Tuning an antibody against a Rhodococcus iron-sulfur protein

The starting design is an antibody Fv that rests both variable domains against a (2Fe-2S)-binding protein from Rhodococcus. All structures here are computed, so every effect on binding is a prediction, not a measurement.

Target: MTKVTYHLPDGTSARIDVEPGETLMNAALRNNLPGIVAECGGSCACATCHVHLPKKYSYCFTPPTDEETDLIAYLDAADDESRLSCQLVVDDSDNEIHIRVADSR

Starting design: VH: EVQLVESGGGLVQPGGSLRLSCAASGFTSSDILMHWVRQAPGKGLEWVAYIRTGMGKKYYADSVKGRFTISADTSKNTAYLQMNSLRAEDTAVYYCARDFYDDDDPLSSAPDFQYWGQGTLVTVSS VL: DIQMTQSPSSLSASVGDRVTITCRASQSIKKALAWYQQKPGKAPKLLIYSADTLQSGVPSRFSGSRSGTDFTLTISSLQPEDFATYYCQQDWKLPLTFGQGTKVEIK

Predicted structure:
């Protein structure tokens, strides 16, 4: 069970227990967190689930696919920590991580 | 103040084994985050392996996968690289390296390899 | 794997020259690129991270820039202590990969 703290654009945060095999997007949605809008339902067809994953946690997840990398490339707010939360699948490790929800446009 | 010190290099025959150590000091985290990077004589830099104990994550370059094992002892703040089935192409200076991060800021960005040890030479030769 | 193509492989320049080294990523890595300086017998030293951010303690004559997948290290006025080999490195995803290096020799 991974504990994930979502830092929201308004300065607040939410700590969610994320099940193995669950995406960080789906965990945020089932907890009604603002700022993550899964317009494409997590199919990696849009960039509405944009988060910033601190580098120290990046290796907890599989590297981004070419599709994810291409979508992130079009985001004005993207940086070298940008990921799509629909692609961040939690494994069965007993971890705690922190992410920042992107300030969506 | 922040230091990484490699040890355990030496001369070994092909097919042999060697264990490298990387002792870390001056970091505030009990989570060991460490990379091994090697450099063959007169050649460029090659990433070898990565461990992060807090996440249970280990990763290897394809060139060493199945032969090298990375591990750590959090009580000694030390990472290890067990190298088995050594080959002549494994001859290199082995560095441990890590980025900085601040346990008090869980969102902090770390520079890439800000900290490096001085390296330990491994020579694989008959 | 992400290939990092660095050029030139070597160059000679005079003290005071402007020196430019380039590195191209085989795919988008956003700004996830670092530059290192390595002197003979020493470990690499971080100069630039996140493509254009100068590491603390590094002289301001060093700078980095990005245009798409093309990255540039510039030394605005080469000094005798800048004789070294320079490497770019991507940290976008594993395996981490380095350019082949650029040896800078002072005439």

Numbering is sequential along each chain, with no antibody scheme. The second heavy-chain binding loop covers target Tyr59 and Cys60, while the third reaches target Lys56, Glu81 and the strands around His98. The light chain meets the target around Pro64, Ala73 and Asp80. Each step mutates the best design so far, called the parent.

Heavy-chain S109P replaces a serine that hydrogen-bonds to target Glu81. The model says it weakens the interface, so the parent stays. No reliable pose emerges, but proline lacks the hydroxyl and restricts the backbone, and either could matter.

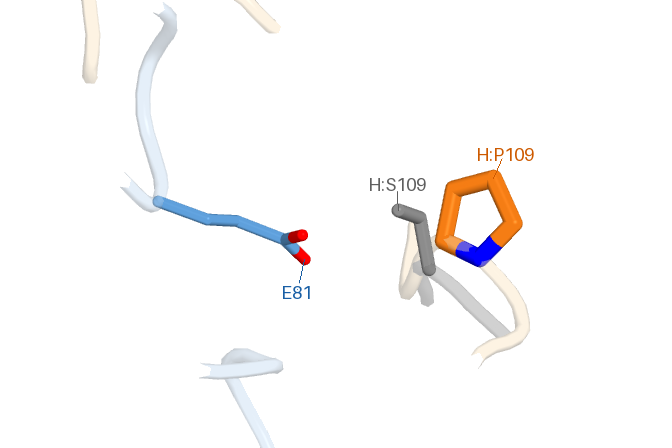
Heavy-chain S109P beside target Glu81, with the old side chain gray, the new one orange and the target blue. Only one of the repeated predictions is pictured each time, with dashes for its possible hydrogen bonds; the description keeps to bonds found in a majority of the models.

Next, heavy-chain Y59F/L107Y comes with light-chain K31S. Heavy-chain Tyr59 lies against the target's own Tyr59 and hydrogen-bonds to its backbone, heavy-chain Leu107 covers target His7, His98 and Ile99, and light-chain Lys31 grazes target Asp80. Following these mutations, the antibody is predicted to bind more weakly. Its placement is uncertain, leaving the missing hydroxyl and the added bulk at 107 as possible causes.

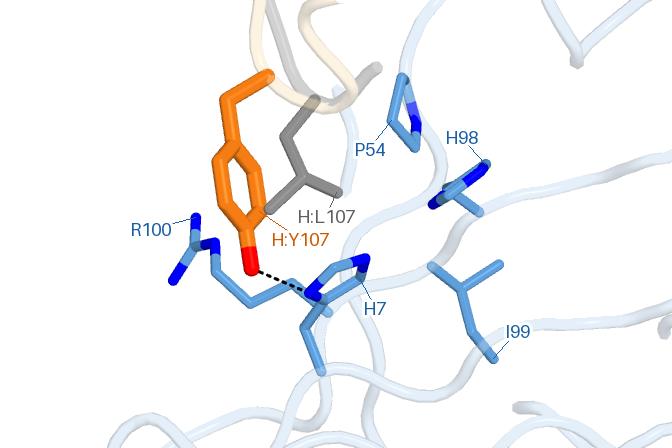
Heavy-chain L107Y with target His7, His98 and Ile99.

Consider light-chain W92Y, where tryptophan rests on target Pro64 and Asp80. Relative to the parent, predicted affinity rises, and the mutation is kept. Tyrosine sits against target Pro63. Heavy-chain Gly54 and Gly56 gain backbone hydrogen bonds to target Glu96 and Asn95, while heavy-chain Met55 leaves target Tyr57. The smaller ring may let the whole antibody settle differently.

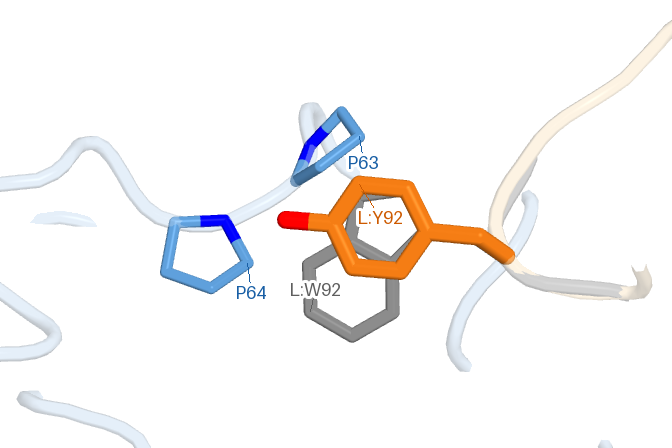
Light-chain W92Y near target Pro63 and Pro64, with the old binder overlaid on the new pose.

Heavy-chain Y50F/L107N/S109R changes a tyrosine touching target Tyr59, the leucine over the target's His98 patch and the serine bonded to target Glu81. Given these mutations, the variant is expected to fall far short of the parent. There is no dependable pose to inspect. Plausibly, asparagine gives up nonpolar packing, or arginine is too long for the serine's place despite its complementary charge.

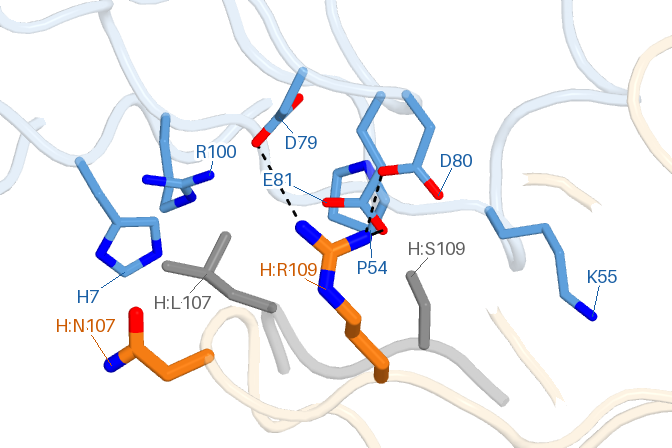
Heavy-chain L107N/S109R with target His7, Glu81 and Arg100.

Heavy-chain Y101F joins light-chain K30W/L94A. The tyrosine has no lasting target contact in this parent, the lysine touches target Thr69, and the leucine touches target Tyr59. The model says the combination strengthens the interface, and it becomes the parent.

The pose shifts. Heavy-chain Phe101 meets target Lys56, light-chain Ala94 meets target Pro63, and light-chain Trp30 spreads across target Ala73, Ala78, Asp79 and Asp80. Heavy-chain Leu33, His35 and Arg52 close around target Tyr59, although heavy-chain Gly54, Gly56 and Tyr59 lose hydrogen bonds. Broader packing probably outweighs those losses, but no single mutation can claim the credit.

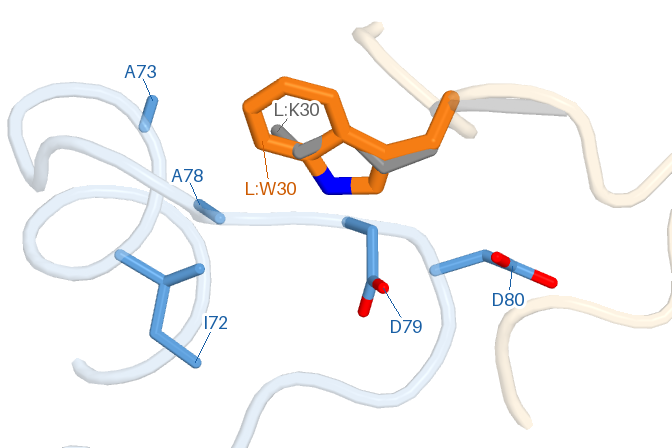
Light-chain K30W with target Ala73, Ala78, Asp79 and Asp80, the old binder overlaid on the new pose.

Heavy-chain G56L adds a side chain where glycine now has no stable partner. Following this mutation, the antibody is predicted to bind about as strongly as before, and the parent stays. Leucine finds no partner either. Light-chain Trp30 and Lys93 pick up contacts with target Ile72 and Pro64, without evident benefit.

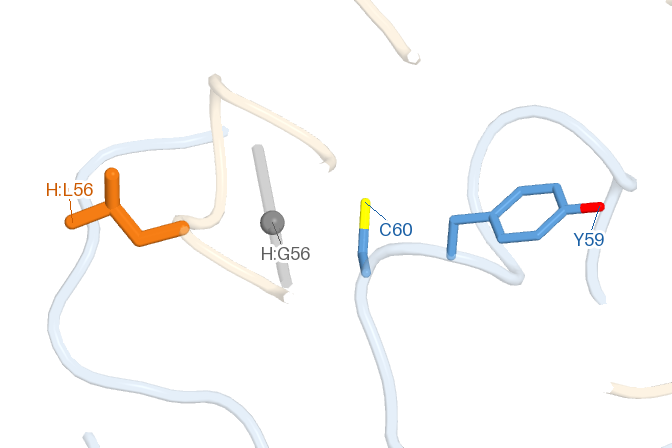
Heavy-chain G56L with target Tyr59 and Cys60.

Consider heavy-chain M55F, at a methionine lying against target Cys60 and Asn95. Computed affinity is raised, and the mutation carries forward. Phenylalanine keeps both contacts and also reaches target Ile97. Its broad nonpolar ring likely fills this patch better than flexible methionine does.

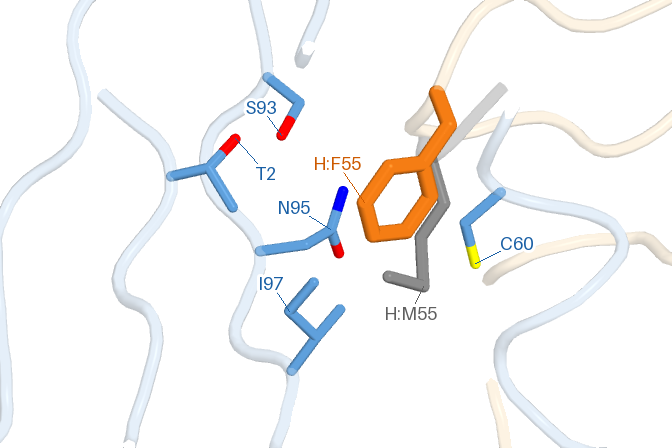
Heavy-chain M55F with target Cys60, Asn95 and Ile97, the old binder overlaid on the new pose.

Heavy-chain Q114E alters a glutamine with no regular target contact. Given this mutation, the variant is expected to roughly equal the parent, which remains in place. Glutamate also stays clear, so its charge probably sits too far away to matter.

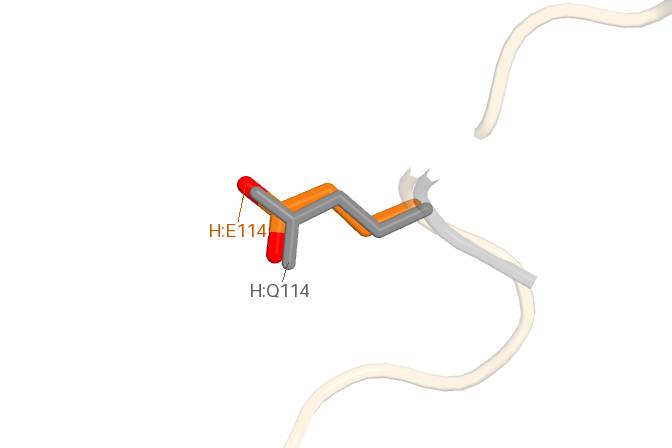
Heavy-chain Q114E, with no target residue near enough to draw.

Light-chain L96P replaces a leucine that only brushes target Tyr59. The model says the interface is about as strong as before, and the mutation is set aside. Proline's contact is equally faint, and a hydrogen bond gained between heavy-chain Arg52 and the backbone of target Lys56 brings no clear advantage.

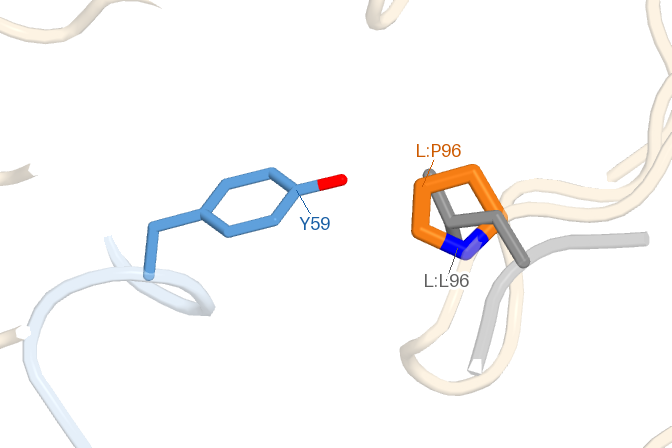
Light-chain L96P beside target Tyr59.

Heavy-chain M34V changes a methionine that does not engage the target. Following the swap, modelled binding is essentially unchanged, so the parent stays. Valine makes no lasting contact either, suggesting that this side chain has little direct role in recognition.

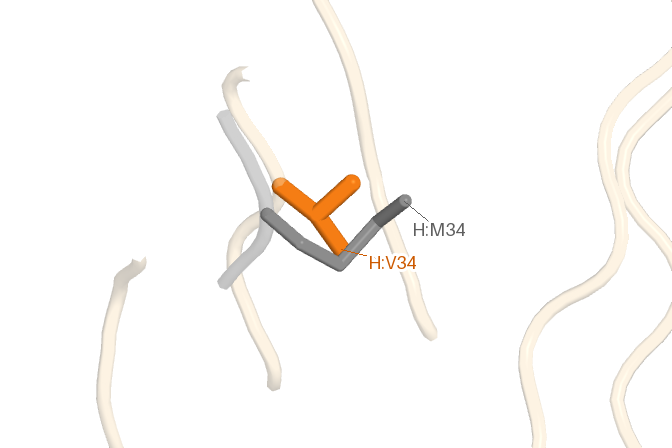
Heavy-chain M34V, with no target residue within drawing range.

Consider heavy-chain D103N/S108F with light-chain K31R. The aspartate skims target Lys56, the serine skims target Pro54 and Lys56, and the lysine skims target Asp80. Predicted affinity is neither clearly raised nor lowered, and the parent is retained. The replacements make the same glancing contacts, so these positions appear to form a tolerant rim.

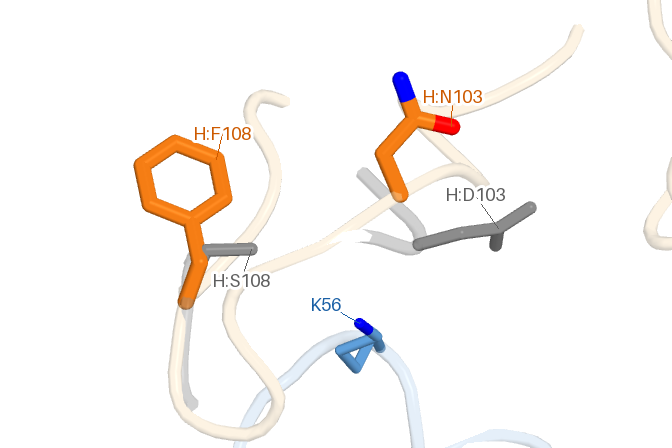
Heavy-chain D103N/S108F near target Lys56.

Heavy-chain R52P/F55Y comes with light-chain A32P. The arginine lies against target Tyr59 and Cys60, the phenylalanine against target Cys60, Asn95 and Ile97, and the alanine against target Asp80. Given these mutations, binding is expected to fall far below the parent's.

Heavy-chain Pro52 keeps only target Tyr59, and heavy-chain Tyr55 leaves its patch for target Ser93, while light-chain Pro32 still touches target Asp80. Heavy-chain His35 and Gly54 also lose contacts, and new hydrogen bonds to the target backbone apparently cannot compensate. The added hydroxyl may suit the patch poorly, or proline may distort the loop.

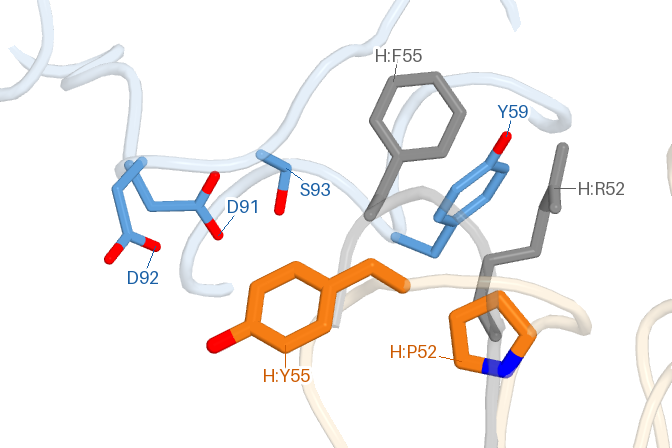
Heavy-chain R52P/F55Y with target Tyr59, Asp91 and Ser93, the old binder overlaid on the new pose.

Heavy-chain F55L/K57Y/F101D replaces that same phenylalanine, a lysine that touches target Cys60 and Phe61 and pairs with target Asp91, and the ring against target Lys56. The model says this weakens the interface. Leucine misses target Ile97, and aspartate finds no steady partner. Tyrosine contacts target Tyr59 and Cys60 but trades the salt bridge for a hydrogen bond. Heavy-chain Arg52 and Gly54 lose contacts too. Reduced packing and lost charge pairing may both contribute.

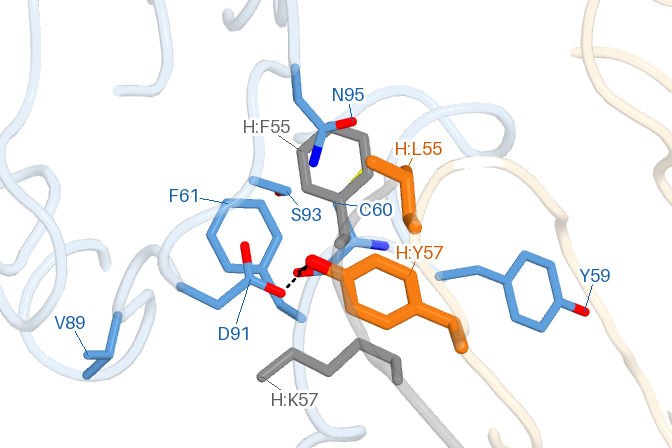
Heavy-chain F55L/K57Y with target Tyr59, Cys60, Asp91 and Asn95.

Heavy-chain G56S/D99P is paired with light-chain L96P. The glycine has no consistent contact, while the aspartate and leucine just graze target Tyr59. Following these mutations, the antibody is predicted to bind more strongly, and all are kept.

Neither new heavy-chain residue holds the target, but light-chain Pro96 now sits against target Tyr59. Heavy-chain Arg52 and Tyr59 regain hydrogen bonds to the target backbone, and heavy-chain Phe55 reaches target Tyr57, while heavy-chain Leu33 and Arg52 give up packing. Since L96P alone changes little, the gain presumably needs at least one companion mutation, perhaps acting through loop shape.

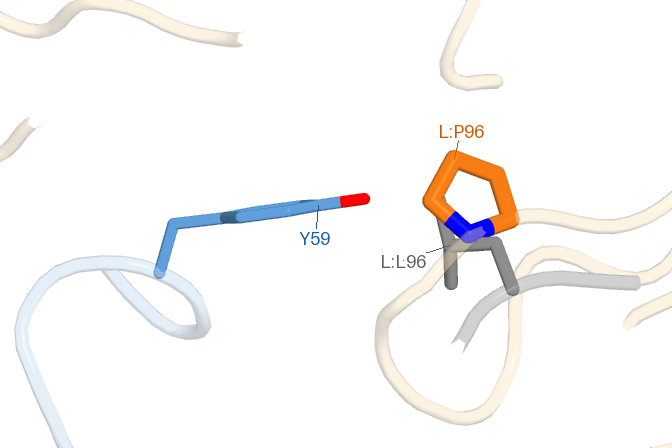
Light-chain L96P with target Tyr59.

Consider heavy-chain Y59K/L107Q with light-chain Y92Q. The heavy-chain tyrosine holds target Tyr59 by packing and a hydrogen bond, the leucine covers target His7, Pro54 and His98, and the light-chain tyrosine touches target Thr69 and Asp80. Relative to the parent, predicted affinity is lowered.

Lysine makes only fleeting contact. Heavy-chain Gln107 hydrogen-bonds to target Arg100 and light-chain Gln92 to the backbone of target Asp80, but heavy-chain Ser109 loses target Glu81. The new polar contacts seem not to repay the lost packing and hydrogen bonds.

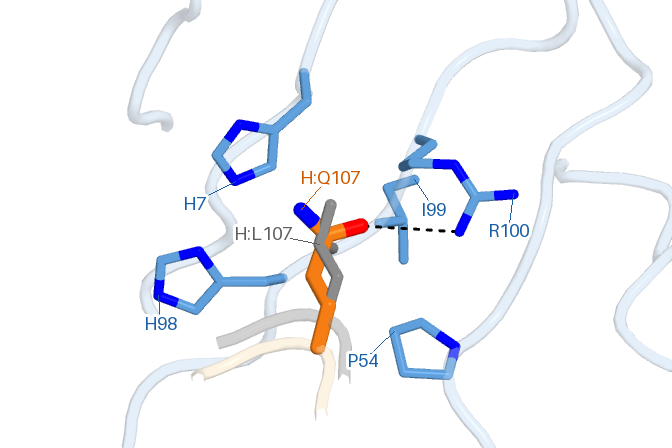
Heavy-chain L107Q with target His7, Pro54, His98 and Arg100.

The best design carries heavy-chain M55F/G56S/D99P/Y101F and light-chain K30W/W92Y/L94A/L96P. It is predicted to bind far better than the start, and its interface is modelled with confidence.

Final design: VH: EVQLVESGGGLVQPGGSLRLSCAASGFTSSDILMHWVRQAPGKGLEWVAYIRTGFSKKYYADSVKGRFTISADTSKNTAYLQMNSLRAEDTAVYYCARPFFDDDDPLSSAPDFQYWGQGTLVTVSS VL: DIQMTQSPSSLSASVGDRVTITCRASQSIWKALAWYQQKPGKAPKLLIYSADTLQSGVPSRFSGSRSGTDFTLTISSLQPEDFATYYCQQDYKAPPTFGQGTKVEIK

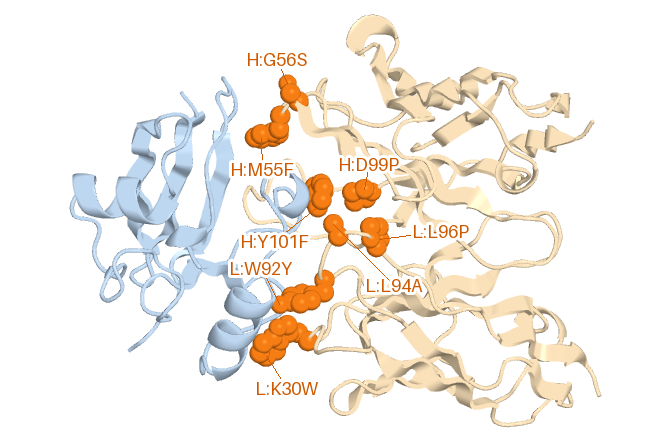
The final complex, with the target pale blue, the binder pale orange and mutated side chains as orange spheres.

The predictions favor a binder that surrounds target Tyr59, here with heavy-chain His35, Tyr50 and Tyr59 and the compact light-chain Ala94 and Pro96. They also favor well-fitted rings. Single mutations support phenylalanine at heavy-chain 55, against target Cys60 and Ile97, and tyrosine at light-chain 92. Light-chain Trp30 and heavy-chain Phe101 have support only as part of a group.

Around these, the models favor a small hydrogen-bond donor at heavy-chain 109 for target Glu81. More tentatively, they favor nonpolar heavy-chain Leu107 by target His98, heavy-chain Lys57 opposite target Asp91, and heavy-chain Arg52 reaching the target backbone. They argue against proline at heavy-chain 109, and against combinations that trade packed side chains for more polar ones, even when new hydrogen bonds appear.